User: The target is a nuclear transport factor 2 family protein from Aquipuribacter.

Target sequence: MDHEVRDETTRQFIAALRHLEQKRDLEPMASLFTDEAEVKSIDGHGTRYGPDGITALFDEYLRQFDEIRTTFTQVTEGENHAALEWTSEAVRAGGHAVTYTGVTIIDLDGDRVTGFRTIYDSAALMGPTVLSDRD

Starting minibinder sequence: LKRKKNKKYFETIESKSKNKKGEEVIFELIRVPNIYAVYLKVGDEPGEYQYFDSAKEAYDYLKEKLGDELENFEFVKYLKEFIEEEKKR

A model of the two together, with the target as the first chain:
Amino acid sequence: MDHEVRDETTRQFIAALRHLEQKRDLEPMASLFTDEAEVKSIDGHGTRYGPDGITALFDEYLRQFDEIRTTFTQVTEGENHAALEWTSEAVRAGGHAVTYTGVTIIDLDGDRVTGFRTIYDSAALMGPTVLSDRD
Amino acid sequence: LKRKKNKKYFETIESKSKNKKGEEVIFELIRVPNIYAVYLKVGDEPGEYQYFDSAKEAYDYLKEKLGDELENFEFVKYLKEFIEEEKKR
């Protein structure tokens, strides 16, 4: 998406995601989060908290993929949150290419992230494997 | 031109200038080591963010958009500084 993202912390979040995908370094991302930030995903791990919580989530994320590159296709900004629509192109551990989409919501308080939740098409991650015999 | 390092891992450079036609040109760069988020707005056209994996790629993008006039903006000095830093790595 070519439109202006007005919130600097949201822009930093996007840059930190690119950084962790390229360098596998979670420190910049973790540094954006408050200690009490709520971290959720649809995979049923329950709520995690703060820099440790987002680090755990993204560590699991990076372990799934040999390569991953996320493009944010639309960003919608409210007063204290942003909705980030994205597409991810990845190579799963084991070598299978996958493309999938989702939305991440971040909650904001000043220059920090206080909430993170992600919703994505989990069937796309299972689709090629489910439709063909597993290797 | 405003340069700040407002968080441990993040550096922001912002600039408002004018081109030869008198149109306002707005630059912003957010740096997270080796990732460069670059904003460019010229006059009344919508601004655009792009993300680059090197300072050289960010420079090449801006050169394509602005041509030789890019060299007239103080902003470019910071891109060149980052390019030189990357050559030392």

Reply: All structures and outcomes here are predictions from a structural model, plausible but untested by experiment.

User: The first round changes the binder from Y to F at position 9 and A to D at 37. What happens?

Reply: Loop residue Y9 rests on target E27, P28 and S31, while A37, on strand 4, has no steady contact. The pair is predicted to boost binding greatly, and the variant becomes the parent sequence. F9 keeps the same partners, and D37 forms a salt bridge with target R11, the likelier source of the gain.

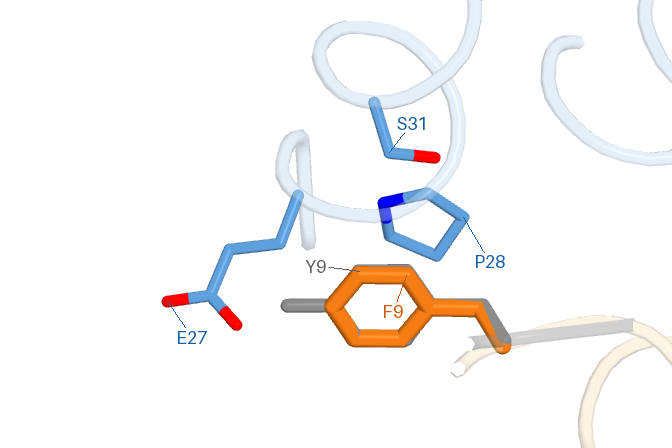
Y to F at position 9 beside target E27, P28 and S31, with the old side chain gray, the new one orange and target residues blue. Throughout, dashed lines are the polar contacts of just the one model drawn; only those that persist from model to model count as bonds in the text.

User: What about F to H at position 10 and E to A at 48?

Reply: Loop residue F10 lies against target Q12, A16, P28 and L32; binder E48 has no stable partner. The predicted effect is strongly negative. No reliable bound arrangement emerges, possibly because histidine is too polar for that largely hydrophobic patch.

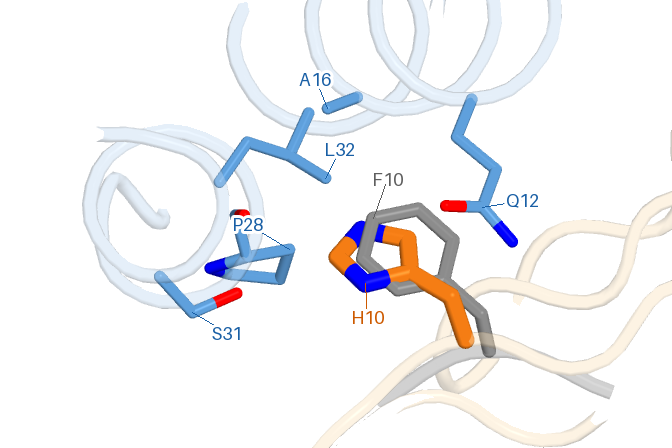
F to H at position 10, near target Q12, A16, P28 and L32.

User: And F to I at position 9, F to W at 10, I to Y at 30 and N to D at 34?

Reply: Both phenylalanines touch target P28, I30 on strand 3 meets target E8, R11 and Q12, and loop residue N34 meets target K23. The set is predicted to be very damaging. The binder's placement becomes uncertain; the larger rings at 10 and 30 may crowd the target's helices.

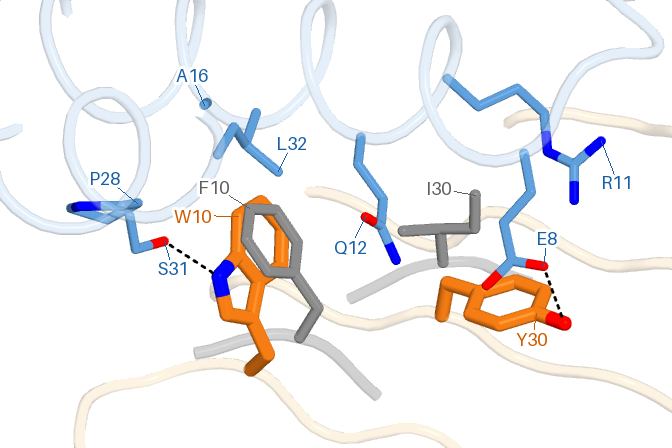
F to W at position 10 and I to Y at 30, with target R11, Q12 and P28.

User: Next is F to Q at position 9, F to Y at 10, E to R at 28 and E to M at 48.

Reply: F9 and F10 cover the patch around target P28, E28 on strand 3 pairs with target R6 and R11, and E48 is free. This variant is predicted to bind far more weakly. Q9 retains only target P28, and Y10 hydrogen-bonds to that residue's backbone but leaves target A16. R28 pairs with target E4, while M48 stays free. The polar gains probably cannot repay the lost packing.

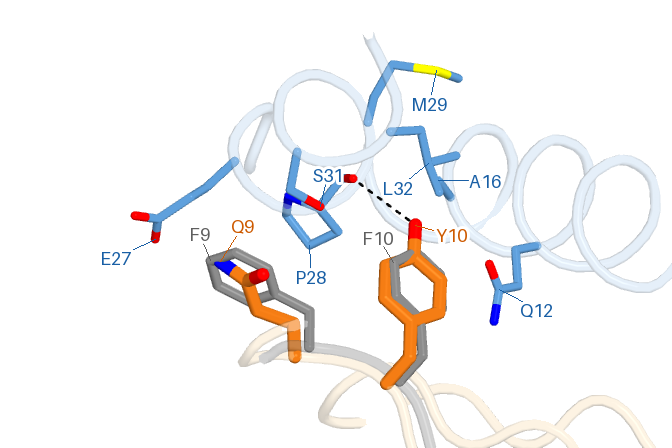
F to Y at position 10 and F to Q at 9, with target A16, E27, P28 and L32.

User: How do K to W at position 4 and N to G at 6 fare?

Reply: In the parent sequence, K4 on strand 1 has no steady partner, and loop residue N6 hydrogen-bonds to target E8. The change is computed to be unfavorable. Neither new residue holds the target, so the lost hydrogen bond or a floppier glycine loop could be responsible.

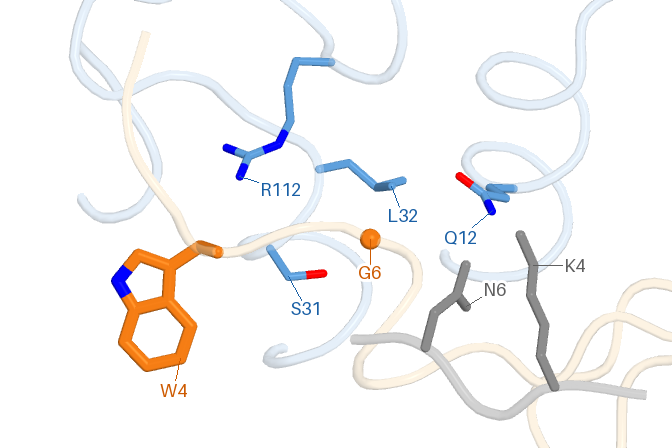
N to G at position 6 and K to W at 4, with the old binder overlaid on the new pose near target Q12, S31 and L32.

User: What of K to F at position 7, I to D at 30, P to T at 33 and I to S at 35?

Reply: Loop residue K7 touches target Q12, L32 and D111, and the backbone of P33 hydrogen-bonds to target H19. The isoleucines line the target helix from E8 to H19. These substitutions are predicted to diminish binding sharply. There is no dependable complex to inspect, but making two packing residues small and polar plausibly costs much.

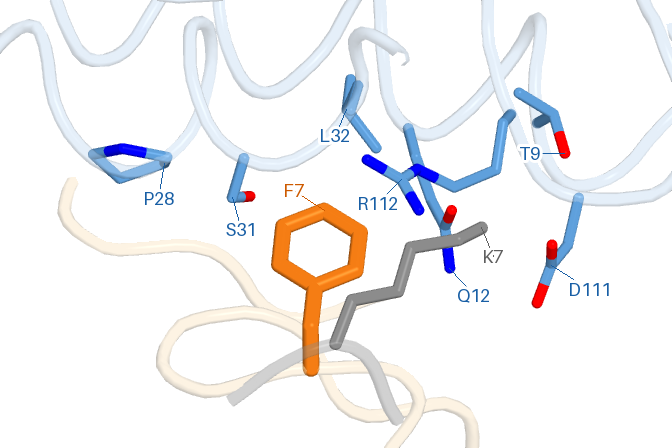
K to F at position 7, overlaid on the earlier design's pose near target Q12, L32 and D111.

User: Then I to N at position 35 and R to W at 89?

Reply: I35, on strand 4, sits against target A15, R18 and H19, and terminal R89 lies near the like-charged target K23. The predicted effect is negative. N35 keeps target H19 and hydrogen-bonds to target Q22, while W89 makes no lasting contact. Reduced nonpolar packing seems to outweigh any relief from repulsion.

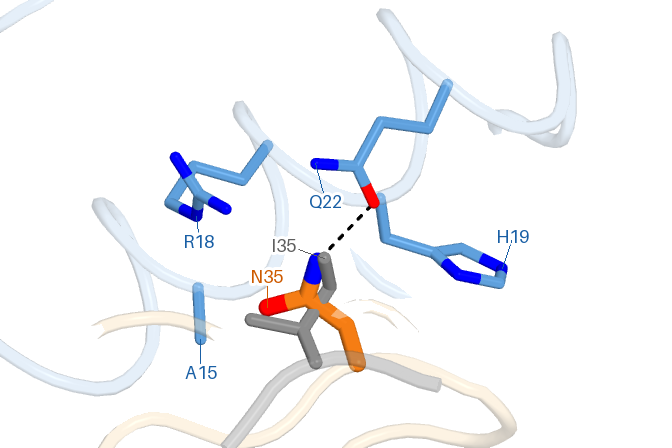
I to N at position 35, with target A15, R18, H19 and Q22.

User: How about N to Q at position 34, Y to F at 49, Y to Q at 51 and D to E at 53?

Reply: N34 touches target K23. On strand 5, Y49 covers target H3, V5 and R11, and Y51 covers target I14 and R18. Loop residue D53 bonds with target R18 and Q22. The combination is computed to be highly unfavorable. Q34 and Q51 only graze the target, F49 lies on target M1 and R11, and E53 lacks the salt bridge to target R18. Several losses probably add up.

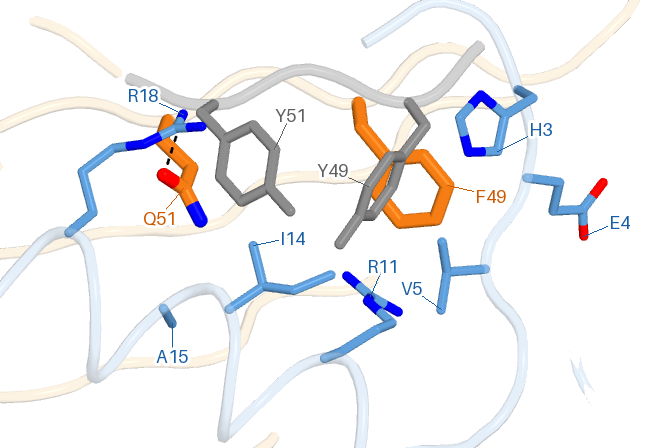
Y to F at position 49 and Y to Q at 51, with target V5, R11, I14 and R18.

User: And V to Y at position 32, I to L at 35, D to Q at 37 and Y to H at 39?

Reply: On strands 3 and 4, V32 and I35 share target A15 and H19, D37 pairs with target R11, and Y39 hydrogen-bonds to target E4. Much weaker binding is predicted, with no trustworthy placement. Tyrosine may be too bulky at 32, and glutamine cannot make a salt bridge, though neither cause is isolated.

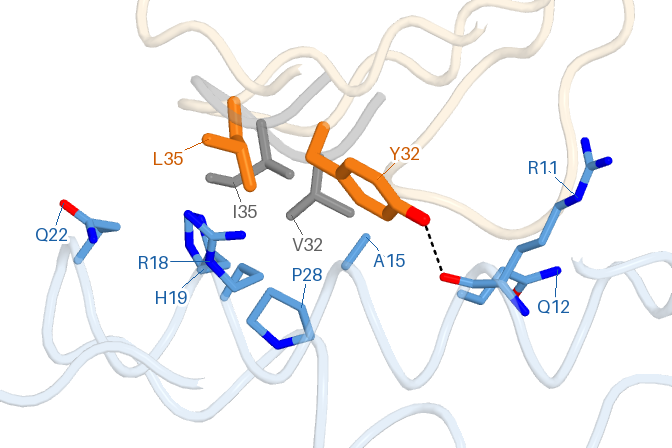
V to Y at position 32 and I to L at 35, with target A15, R18, H19 and P28.

User: What follows from I to E at position 35 and D to G at 37?

Reply: I35 contacts target A15, R18 and H19, and D37 holds target R11. The pair is predicted to be severely damaging. E35 lies against target H19 and K23, G37 has no partner, and binder D53 loses its bonds to target R18 and Q22. As with asparagine, a polar residue at 35 appears to cover this helix poorly.

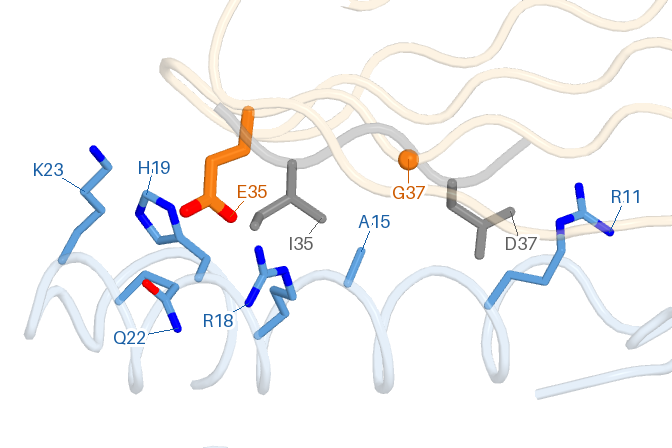
I to E at position 35 and D to G at 37, with target R11, R18, H19 and K23.

User: Consider K to R at position 7 and D to E at 53.

Reply: K7 hydrogen-bonds to target Q12 and the backbone of target D111, while D53 engages target R18 and Q22. The variant is predicted to bind more weakly. R7 adds a salt bridge to target D111 but approaches the positive target R112, and E53 trades its partners for target R69. Both charges are conserved, so reach and shape likely matter.

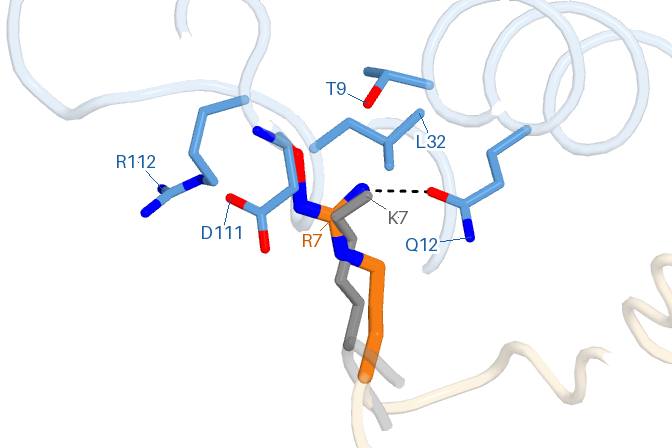
K to R at position 7, with target Q12, D111 and R112.

User: What about F to Y at position 9, E to Q at 28, N to D at 34 and P to K at 46?

Reply: F9 rests on target E27, P28 and S31, E28 pairs with target R6 and R11, N34 touches target K23, and loop residue P46 is free. The set is predicted to be advantageous and is carried into the parent sequence. The binder shifts: Q28 hydrogen-bonds to target E4, K46 reaches target D2, Y9 keeps its patch and D34 merely brushes target K23. Binder E14 now pairs with target R11, and D37 loses that bridge. Less negative charge facing the target's acidic N-terminus may explain the gain.

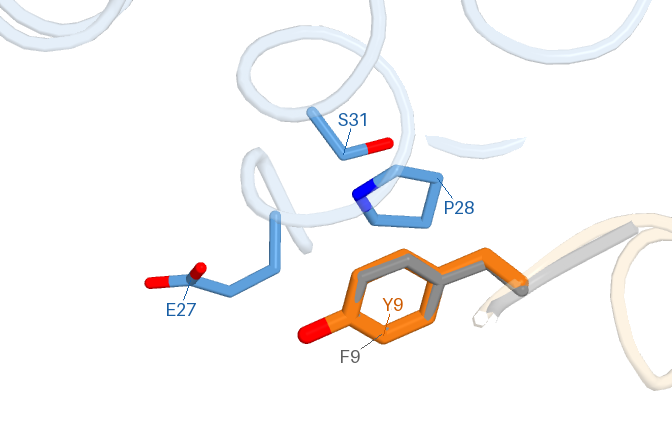
F to Y at position 9, with target E27, P28 and S31.

User: Next is K to R at position 4 and F to A at 10.

Reply: K4 now pairs with target E8, and F10 still covers target Q12, A16, P28 and L32. The predicted effect is strongly negative. R4 preserves the salt bridge, but A10 loses hold and the binder moves, which points to the missing ring.

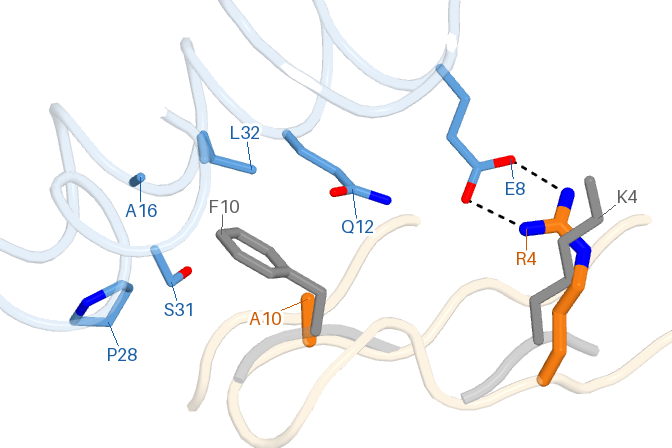
F to A at position 10 and K to R at 4, with target E8, A16, P28 and L32.

User: How do K to R at position 16 and I to M at 35 fare?

Reply: K16, on strand 2, hardly reaches target E4, and I35 now lies on target H19, Q22 and K23. This variant is predicted to bind more tightly and becomes the parent sequence. R16 forms a salt bridge with target E4, despite nearby target R6, and M35 settles on target R18, H19 and Q22. Either the charge pair or methionine's flexible, nonpolar chain could help.

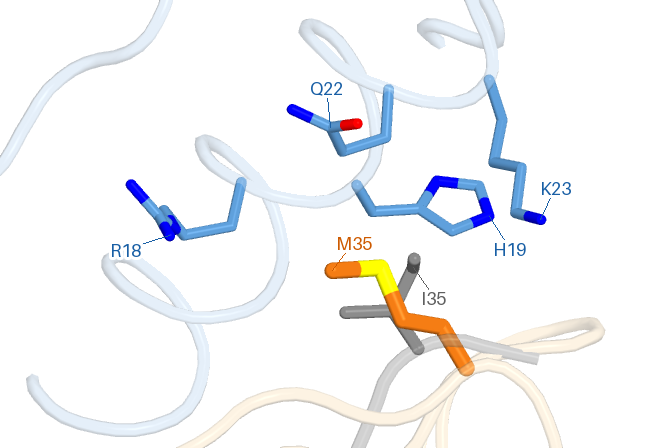
I to M at position 35, with target R18, H19, Q22 and K23.

User: And K to R at position 4 with Y to R at 49?

Reply: K4 pairs with target E8, and Y49 hydrogen-bonds to the target backbone at H3 and V5. The change is computed to be favorable, so both substitutions join the parent sequence. R4 keeps the bridge, while R49 gives up those hydrogen bonds and lies against target M1. The contacts do not readily explain the gain, though positive charge may suit the acidic N-terminus.

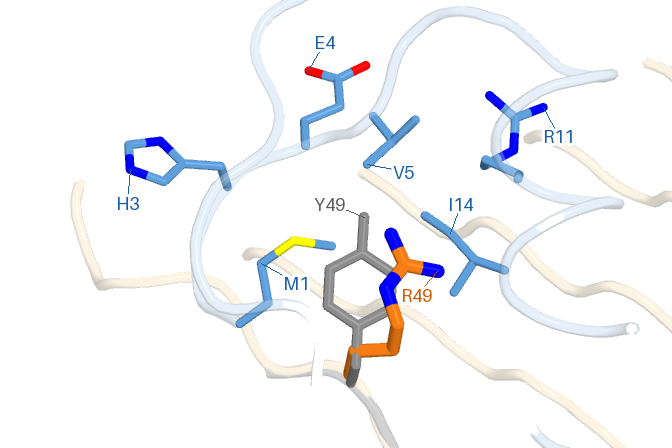
Y to R at position 49, with target M1, H3, E4 and V5.

User: What of Y to K at position 9 and M to Y at 35?

Reply: Y9 covers target E27, P28 and S31, and M35 touches target R18 and H19. The pair is predicted to diminish binding greatly. K9 moves to target Q12 and D111, and binder K7 loses its hold on target T9 and Q12. Y35 hydrogen-bonds to the backbone of target A15 but leaves target H19. Without a ring at 9, the loop seems to slip out of register.

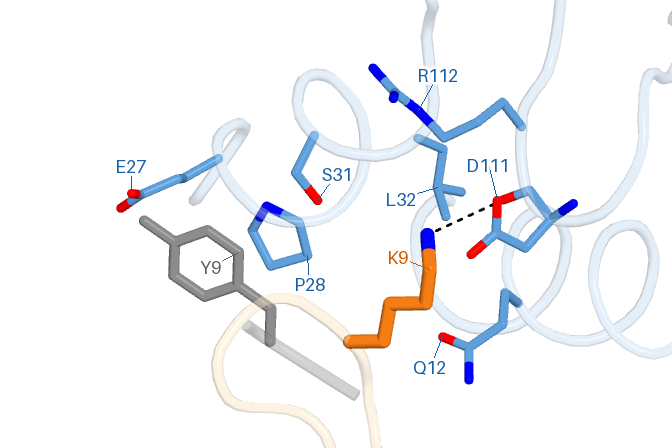
Y to K at position 9, with target Q12, P28, S31 and D111.

User: Then F to V at position 10 and R to M at 49?

Reply: F10 spans target Q12, A16, P28 and L32, and R49 meets target M1. The result is computed to be very unfavorable. V10 no longer reaches target A16 or L32, and M49 only skims target M1. Valine is hydrophobic but probably too small for this patch.

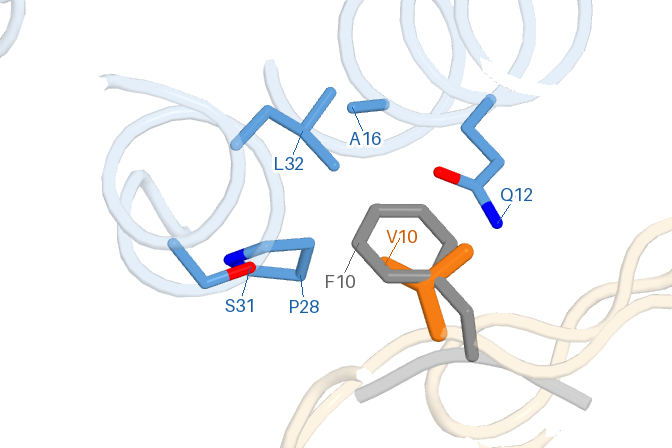
F to V at position 10, with target Q12, A16, P28 and L32.

User: How about D to M at position 37, K to Y at 46, R to I at 49 and Y to I at 51?

Reply: The old residues touch target A15, D2, M1 and R18, respectively. Far weaker binding is predicted, and the binder finds no convincing position. Removing two positive charges near the target's N-terminus may contribute.

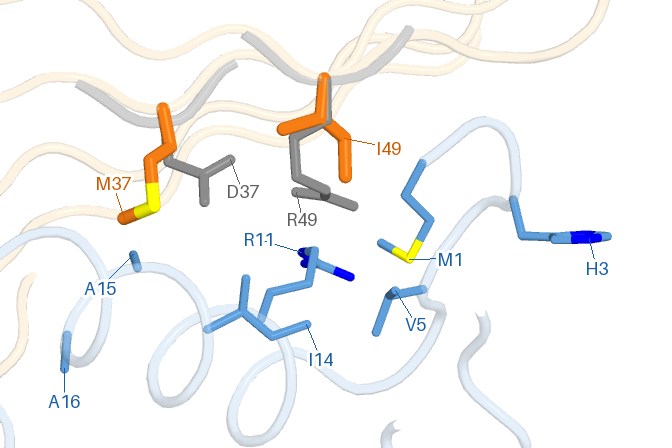
R to I at position 49 and D to M at 37, overlaid on the earlier design's pose near target M1, R11 and A15.

User: And R to K at position 4 with D to N at 34?

Reply: R4 pairs with target E8, while D34 scarcely touches target K23. The substitutions are predicted to be tolerated, with essentially no change, and the parent sequence stays. K4 only grazes target E8, and N34 remains marginal, suggesting that neither choice matters much.

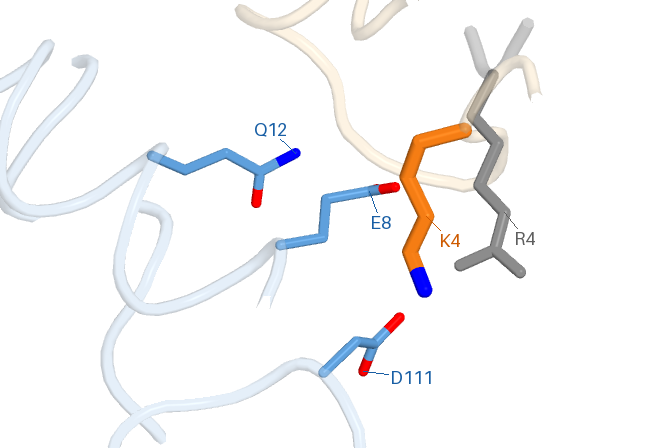
R to K at position 4, with target E8, Q12 and D111.

User: Which design comes out best, and what does this target want?

Reply: The best is the round 15 design: LKRRKNKKYFETIESRSKNKKGEEVIFQLIRVPDMYDVYLKVGDEKGERQYFDSAKEAYDYLKEKLGDELENFEFVKYLKEFIEEEKKR

It is predicted to bind far more tightly than the start, and differs from it by carrying R4, R16, Q28, D34, M35, D37, K46 and R49.

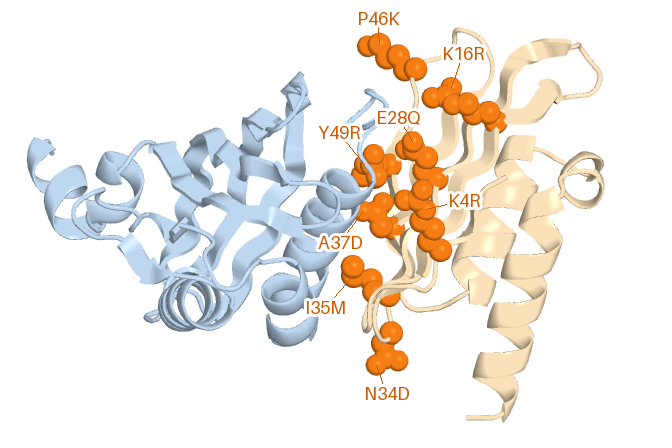
The whole final complex, with the target pale blue, the binder pale orange and side chains that differ from the start as orange spheres.

The predictions favor an aromatic loop on the patch around target P28, with phenylalanine at binder position 10 and tyrosine or phenylalanine at 9. Beside it, K7 holds target Q12 and D111. Along the target helix from R11 to H19, they favor nonpolar I30, V32 and methionine or isoleucine at 35, flanked by Y51, plus an acidic partner for target R11, whether D37 or E14. Toward the target's acidic N-terminus, they favor positive or neutral hydrogen-bonding side chains: R16, Q28, Y39, K46 and R49. Position 4 accepts lysine or arginine, and 34 accepts asparagine or aspartate.

The predictions argue against replacing F10, removing the ring at 9, putting polar residues at 35 or lengthening D53. Because every round combines substitutions, these preferences for single positions remain inferences.